# An antibody Fv against the response regulator CpxR

How does an antibody grip a surface where carboxylates lie beside exposed hydrocarbon? Charged groups need polar partners to compensate for the water they lose, while nonpolar patches need a close fit. This site on CpxR, a response regulator from the Bacteroidota/Chlorobiota group, presents both demands, mostly on loops.

All structures here are modeled, and every statement about binding is a prediction drawn from the modeled interface, not a measurement.

Target sequence: METGRKRKILLVDDEVGFAEILRELLIMEGYEVVLVYDGQEALDKLNEYVPDLIISDILMPRIGGIELYQKVRQLPEFSHTPFLFISGFEDEKILRGLHDKELFGILTKPIDMDQVNKMINKILHD

Starting Fv: VH: EVQLVESGGGLIQPGGSLRLSCAASGFTLSDYTMSWVRQAPGKGLEWVSVIVNEDIIDYADSVKGRFTISRDNSKNTLYLQMSSLRAEDTAVYYCARKNMGVFGYWGQGTMVTVSS VL: DIQMTQSPFTLSASVGDRVTITCRASQSIYAALNWYQQKPGKAPKLLIYAADNLQSGVPSRFSGSESGTDFTLTISSLQPEDFATYYCQQSLTLPYTFGQGTKVEIK

The predicted pose of the binder on its target:
Amino acid sequence: METGRKRKILLVDDEVGFAEILRELLIMEGYEVVLVYDGQEALDKLNEYVPDLIISDILMPRIGGIELYQKVRQLPEFSHTPFLFISGFEDEKILRGLHDKELFGILTKPIDMDQVNKMINKILHD
Amino acid sequence: EVQLVESGGGLIQPGGSLRLSCAASGFTLSDYTMSWVRQAPGKGLEWVSVIVNEDIIDYADSVKGRFTISRDNSKNTLYLQMSSLRAEDTAVYYCARKNMGVFGYWGQGTMVTVSS
Amino acid sequence: DIQMTQSPFTLSASVGDRVTITCRASQSIYAALNWYQQKPGKAPKLLIYAADNLQSGVPSRFSGSESGTDFTLTISSLQPEDFATYYCQQSLTLPYTFGQGTKVEIK
Repeated sequence: METGRKRKILLVDDEVGFAEILRELLIMEGYEVVLVYDGQEALDKLNEYVPDLIISDILMPRIGGIELYQKVRQLPEFSHTPFLFISGFEDEKILRGLHDKELFGILTKPIDMDQVNKMINKILHD
Repeated sequence: EVQLVESGGGLIQPGGSLRLSCAASGFTLSDYTMSWVRQAPGKGLEWVSVIVNEDIIDYADSVKGRFTISRDNSKNTLYLQMSSLRAEDTAVYYCARKNMGVFGYWGQGTMVTVSS
Repeated sequence: DIQMTQSPFTLSASVGDRVTITCRASQSIYAALNWYQQKPGKAPKLLIYAADNLQSGVPSRFSGSESGTDFTLTISSLQPEDFATYYCQQSLTLPYTFGQGTKVEIK
């Protein structure tokens, strides 16, 4: 029952209305959530925040989710941090091109919170 | 119903300034990433600028330093302030709303003509 | 910048014809490609997003496909209302870029 610390999520999505709702839903499930609105803000936030999981949209201005993923893997502290994409479309070609045990797939909008919870619990061994 | 209505276009001399407006209805502007896209007469589409919020804004190289995207959330209105206008800025200017990763909602556009 | 090379630039066709328009990206964009239809004096209308997903309200005669960096828009049986200009657009990274357009004209 007692888990110690809340698990920490960095949520990255430029669709502000959707992202704010998802943040609140994840907080209700017991996660600590920091929300940023593109890949550049995510990279900046990683200087001061150590998440257990990064959840990112793919299509964002400046630095998108794929570039964010690639840059995060180049940072030694975060090279093994679990990474989960959210997208308005499903593109399994991303998964086939990314040979990484810490990439756990794509969640398609509109979001099903039962699916999200199952995926996060699996990723974090909860 | 989602609607986007651009206004503020017109005829202006090179070097002049003009502010375009995009009035949004049927949704809260600040919830969505917005863009300006332009189309020169007889030509294709060119992305101009994007705003997620006041901290995340970007521009095409051809307009960077001359155009400023902004919004007034109390009026649910997006703006494009254009300055140092050139003949090559002549175009129909559209505003567009991002939904699920794509720009699926567009206004009908406003024409800007930069001519001596 | 990612260049989008669209062909043909002009296509003459009759009602009922199968029409194919192609678009090639200068580098991988995964499935981040959209197709728009534009009629004279009107704004672009989204037809297909993420390479092959049909936008709500768009007739099923429109379809999209991809192979690597090559993307195809197909109209299975051209209708009178389909005479328009079609644009592809990559939405992976800034600057967002469009193909030059394909004008579909009545034969």

Numbering is sequential along each chain. Antibody residues are marked VH or VL. Each variant is compared with the reference, the best design up to that point.

## CDR-H1 and the acidic loop

VH T33I sends computed binding sharply down. The threonine hydrogen-bonds to target D14, including its backbone, whereas the isoleucine variant has no reliable pose. Both side chains are β-branched, but only threonine has a hydroxyl, which the aspartate probably needs as a partner.

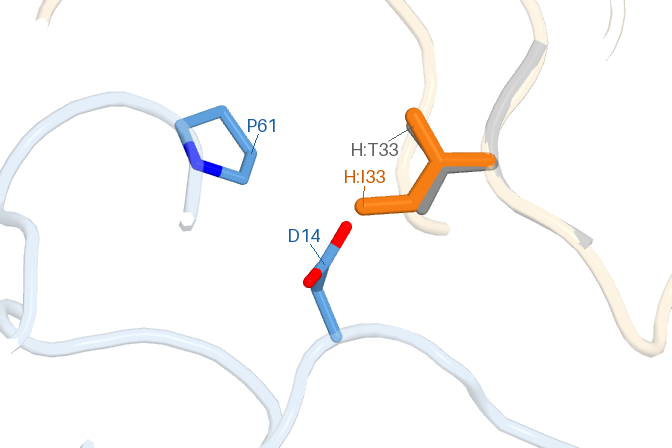
VH T33I, laid onto the reference pose near target D14 and P61, with the old side chain gray, the new one orange and target residues blue. Each close-up shows one of several predicted models, with close polar atoms joined by dashes; the text counts only contacts that most of the models share.

VH S30Y comes out far behind in the prediction. The serine only grazes target V16, and with tyrosine the complex cannot be placed confidently. A large ring might disturb neighboring VH D31, whose backbone bonds to target V16 and G17, but the contacts do not establish this.

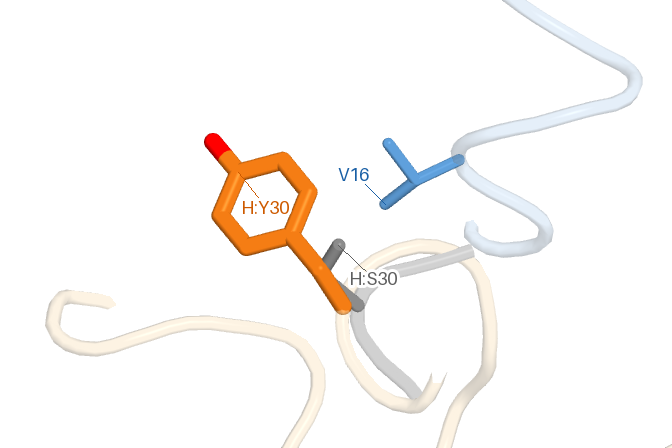
VH S30Y beside target V16.

## The VL loops around target L59 and P61

With VL Y96V, computed binding falls steeply. This CDR-L3 tyrosine makes only light contact with target P61, yet valine leaves the binding mode uncertain. So small a contact hardly explains the loss.

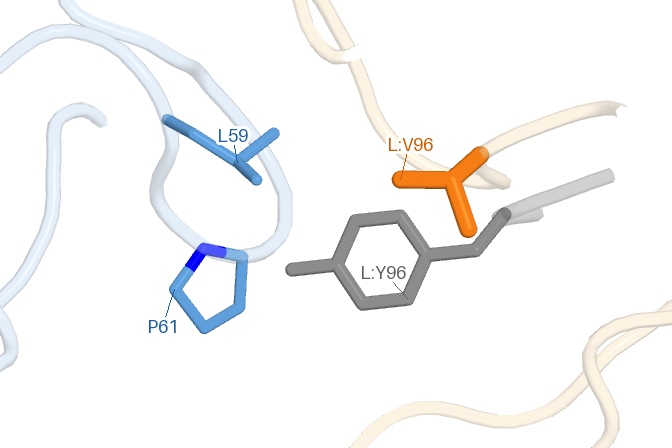
VL Y96V with target L59 and P61.

VL Y96F also lands far behind in the prediction, again without a dependable pose. Phenylalanine keeps the ring that brushes target P61 and lacks only the hydroxyl. That group therefore seems to matter, although no hydrogen bond to the target accounts for it.

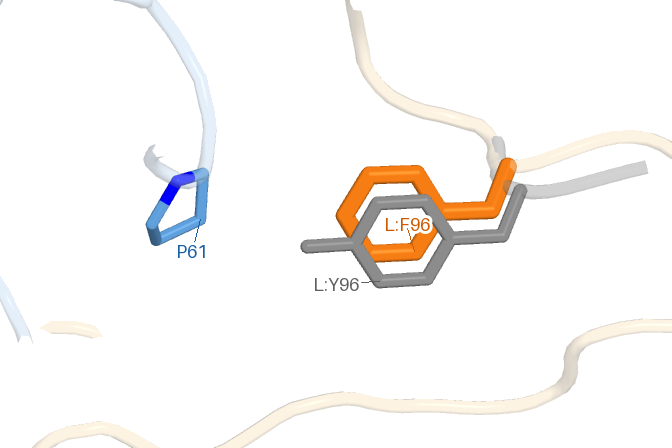
VL Y96F next to target P61.

Computed binding drops a long way with VL A32M. The CDR-L1 alanine sits at the edge of target L59, and the methionine variant finds no convincing fit. Nonpolar chemistry should suit a leucine neighbor, so lack of room is a plausible cause.

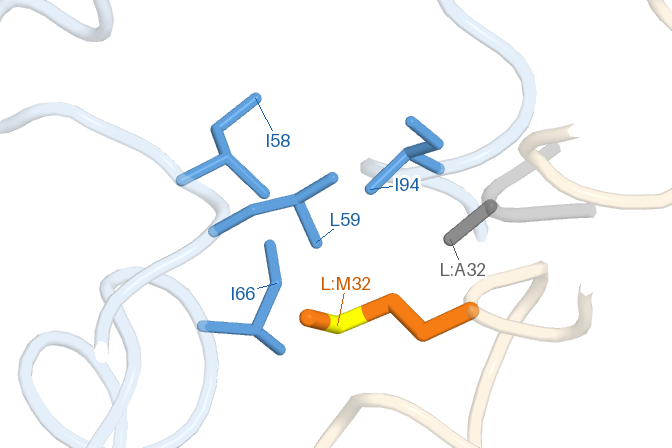
VL A32M among target I58, L59, I66 and I94.

## CDR-H3 at target D14

VH K98N puts the design far behind in the prediction. The lysine packs against target D14, forms a salt bridge with it and hydrogen-bonds to the backbone of target L59. Asparagine yields no trustworthy pose. It is polar, but probably lacks the reach and charge to serve both partners.

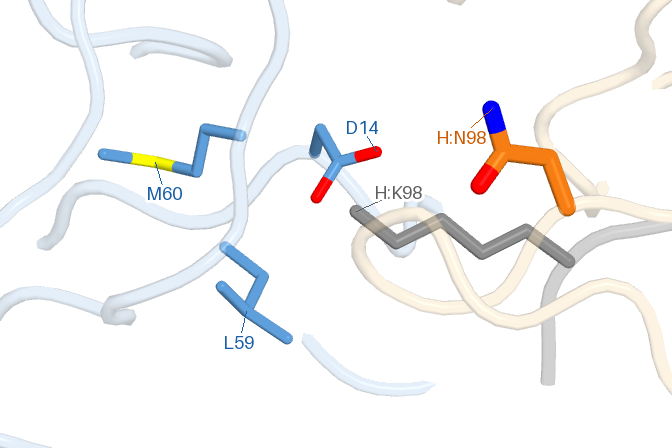
VH K98N, laid onto the reference pose, with target D14, L59 and M60.

## CDR-L2 near target F89 and E90

For VL N53R, computed binding goes up. The asparagine has only a glancing contact with target F89, while arginine packs against target E90 and forms a salt bridge with it. A longer, positive side chain appears well suited to this acidic edge. The variant becomes the reference.

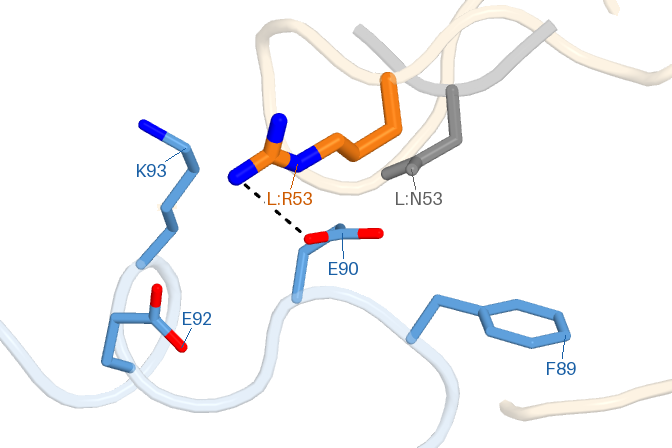
VL N53R with target F89, E90, E92 and K93.

## CDR-L3, CDR-H1 and CDR-H3 around target D14 and P61

VL Y96P brings computed binding down heavily. The tyrosine's faint contact with target P61 gives way to an unresolved pose. Proline restricts the backbone and, like valine and phenylalanine, lacks the phenolic hydroxyl. Tyrosine may help support the loop or the VH–VL pairing.

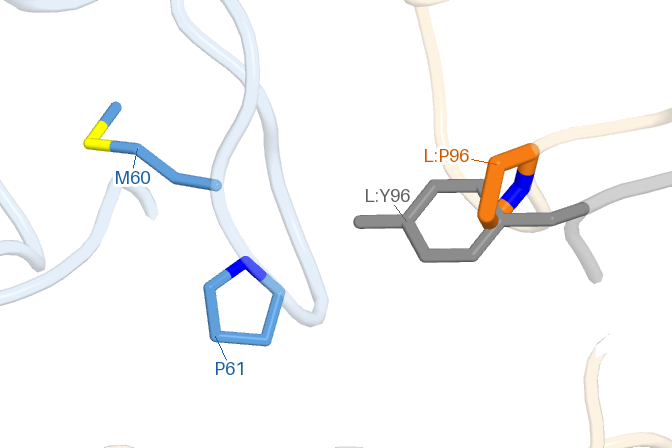
VL Y96P near target M60 and P61.

VH T33R finishes far behind in the prediction. Threonine's hydrogen bonds to target D14 are lost from view, since the variant has no reliable placement. Arginine could in principle pair with aspartate, but together with the isoleucine result, this suggests a need for a side chain that is both small and polar.

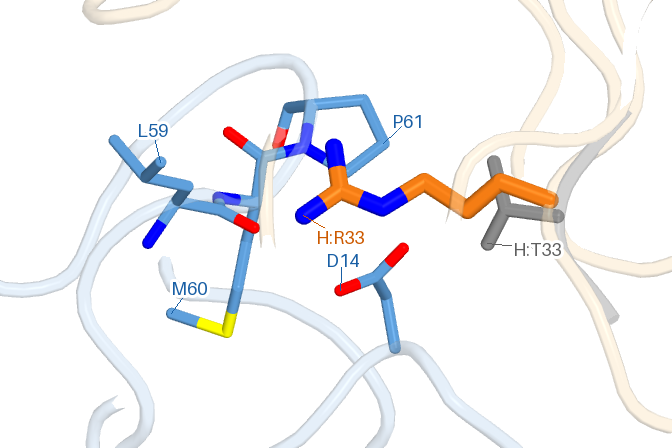
VH T33R, laid onto the reference pose, with target D14, L59, M60 and P61.

Under VH K98I, computed binding goes far down and the model settles on no clear arrangement. Isoleucine can replace neither the salt bridge to target D14 nor the hydrogen bond to the target L59 backbone, and would likely leave both groups short of a partner.

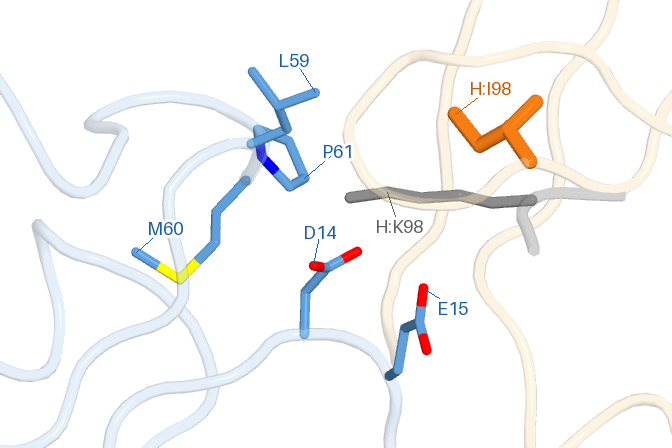
VH K98I, laid onto the reference pose, with target D14, E15, L59, M60 and P61.

VH K98L likewise trails badly in the prediction, with its pose in doubt. Leucine could mimic some of lysine's packing against target D14, but none of its polar bonds. All three replacements remove the positive charge and shorten the side chain, so a long cation seems to be what fits.

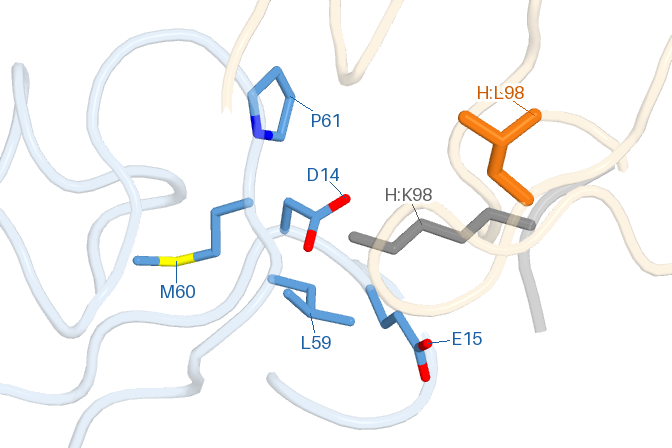
VH K98L, laid onto the reference pose, with target D14, E15, L59, M60 and P61.

## CDR-L3 and CDR-H3 along target L59 to R62

VL L94E comes out ahead in the prediction. Glutamate keeps leucine's packing against target P61 and adds a hydrogen bond to the backbone of target R62. VH D58 also gains contact with that arginine. The likely advantage is that glutamate's methylenes cover the proline while its carboxylate accepts a backbone NH. This variant, which retains VL N53R, is the new reference.

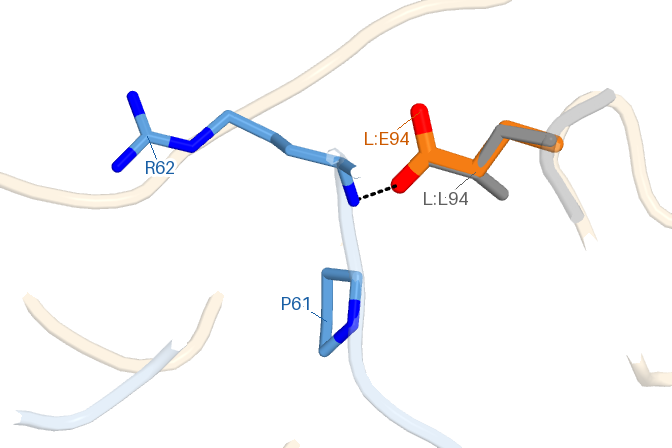
VL L94E beside target P61 and R62.

VL S91R leaves computed binding essentially unchanged. Serine and arginine both just brush target L59, and the new charge finds no target partner. Elsewhere, VH K98 gains packing on target E15 and VH M100 on target F18, with no net predicted benefit. The reference keeps serine.

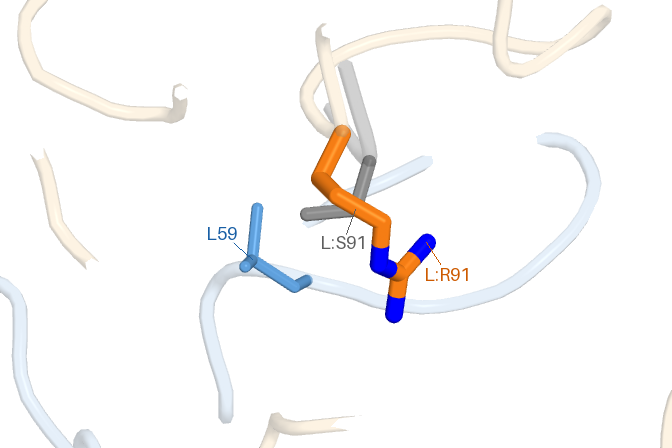
VL S91R next to target L59.

With VH G101R, computed binding is sharply down. The glycine backbone hydrogen-bonds to target E15. Arginine instead packs on target L59 and forms a salt bridge with target D91, while neighboring VH M100 also loses its backbone bond to target E15. The side chain probably reshapes CDR-H3, at a cost the new ion pair cannot repay.

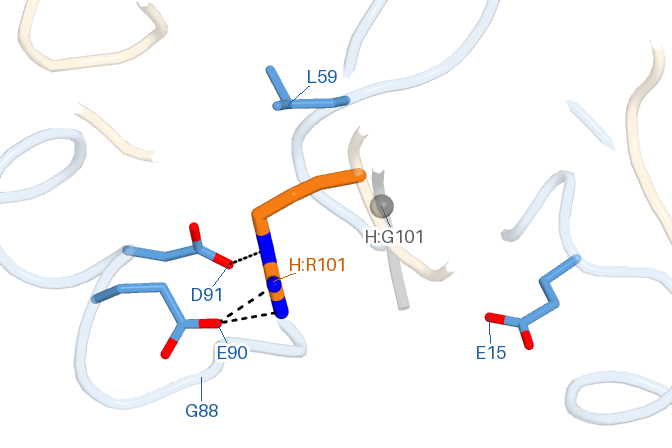
VH G101R with target E15, L59, G88, E90 and D91.

VL L92I falls behind in the prediction. Both isomers make only marginal contact with target L59 and I66, but the backbone bond from VH G101 to target E15 disappears. Branching nearer the backbone may shift the loops enough to break this bond on the other chain.

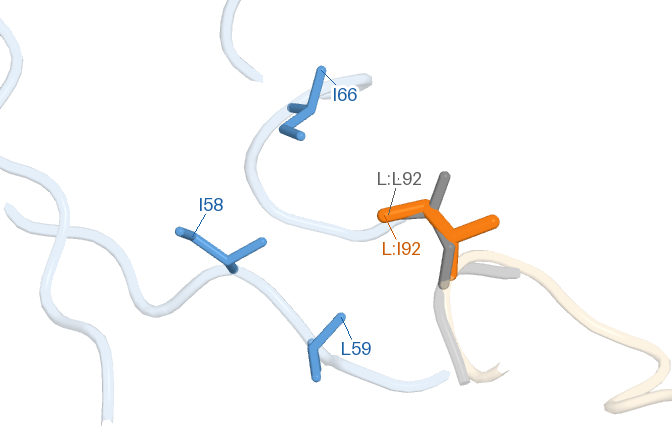
VL L92I near target I58, L59 and I66.

VL L92M draws level with the reference in the prediction. Where leucine skims target L59 and I66, methionine packs properly against I66. Its flexible, unbranched chain seems to be tolerated, but the added contact brings no clear gain, and leucine stays.

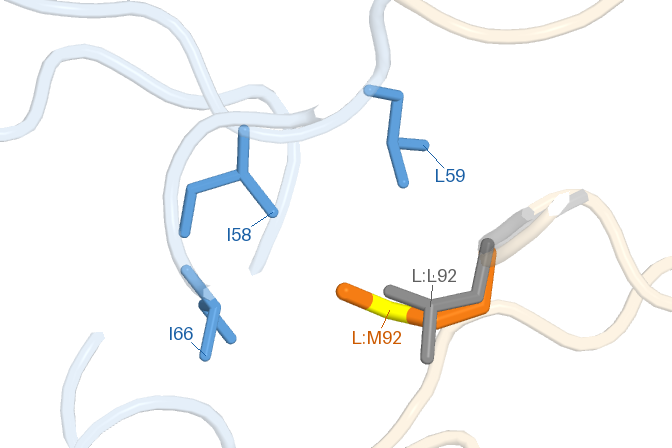
VL L92M near target I58, L59 and I66.

## CDR-H2 beside target Y37

VH N53Y takes computed binding far down. The asparagine lightly touches target Y37, whereas tyrosine holds no consistent target contact, and VH I56 loses its packing on target R62. The larger side chain may displace CDR-H2 instead of stacking with the target's ring.

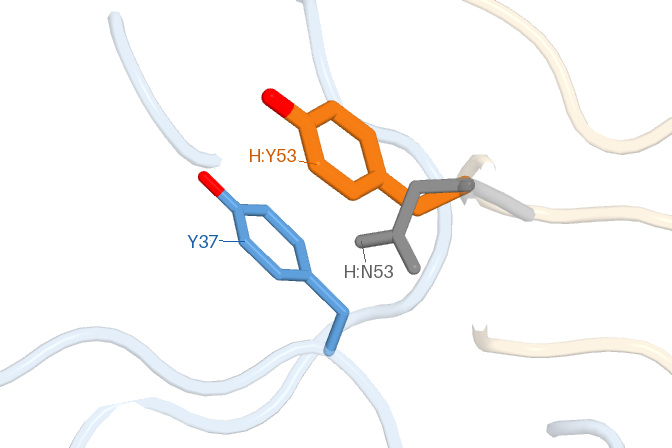
VH N53Y beside target Y37.

## The resulting interface

The best design overall is VL N53R+L94E. It comes out far ahead of the starting Fv in the prediction, and its interface is modeled with confidence.

Final Fv: VH: EVQLVESGGGLIQPGGSLRLSCAASGFTLSDYTMSWVRQAPGKGLEWVSVIVNEDIIDYADSVKGRFTISRDNSKNTLYLQMSSLRAEDTAVYYCARKNMGVFGYWGQGTMVTVSS VL: DIQMTQSPFTLSASVGDRVTITCRASQSIYAALNWYQQKPGKAPKLLIYAADRLQSGVPSRFSGSESGTDFTLTISSLQPEDFATYYCQQSLTEPYTFGQGTKVEIK

In this model, VL R53 packs on target F89, and its earlier salt bridge to target E90 is not seen, so that pairing is an uncertain explanation for the gain. VL D52 and framework residue VL E66 both form salt bridges with target K93.

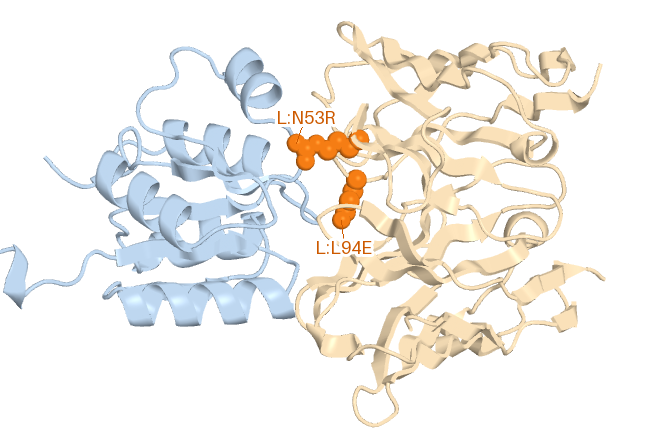
The whole final complex, with the target pale blue, the Fv pale orange and the side chains that differ from the start as orange spheres.

## What this site asks of a binder

The predictions favor precise polar partners for the target's acidic loop: a small hydroxyl at VH 33 and lysine at VH 98 for target D14, and glycine at VH 101 to preserve the CDR-H3 backbone bonds to target E15. At the edges, they favor arginine at VL 53, near target F89 and E90, and glutamate at VL 94, against target P61 and R62.

Nonpolar packing surrounds these contacts in the model. VH V50 and V52 cover target P61, VH I56 lies against target Y37 and R62, and VL Y30 meets target I66 and I94. VL A31, A32 and A50 rest on target F89. Of these positions, only VL 32 is varied here.

The predictions also favor keeping tyrosine at VL 96, despite its slight contact. They argue against bulky side chains at VH 30, VH 53 and VL 32, β-branching at VL 92, and uncharged replacements for VH K98. Above all, they disfavor gaining a new contact at the expense of the bonds to target D14 and E15.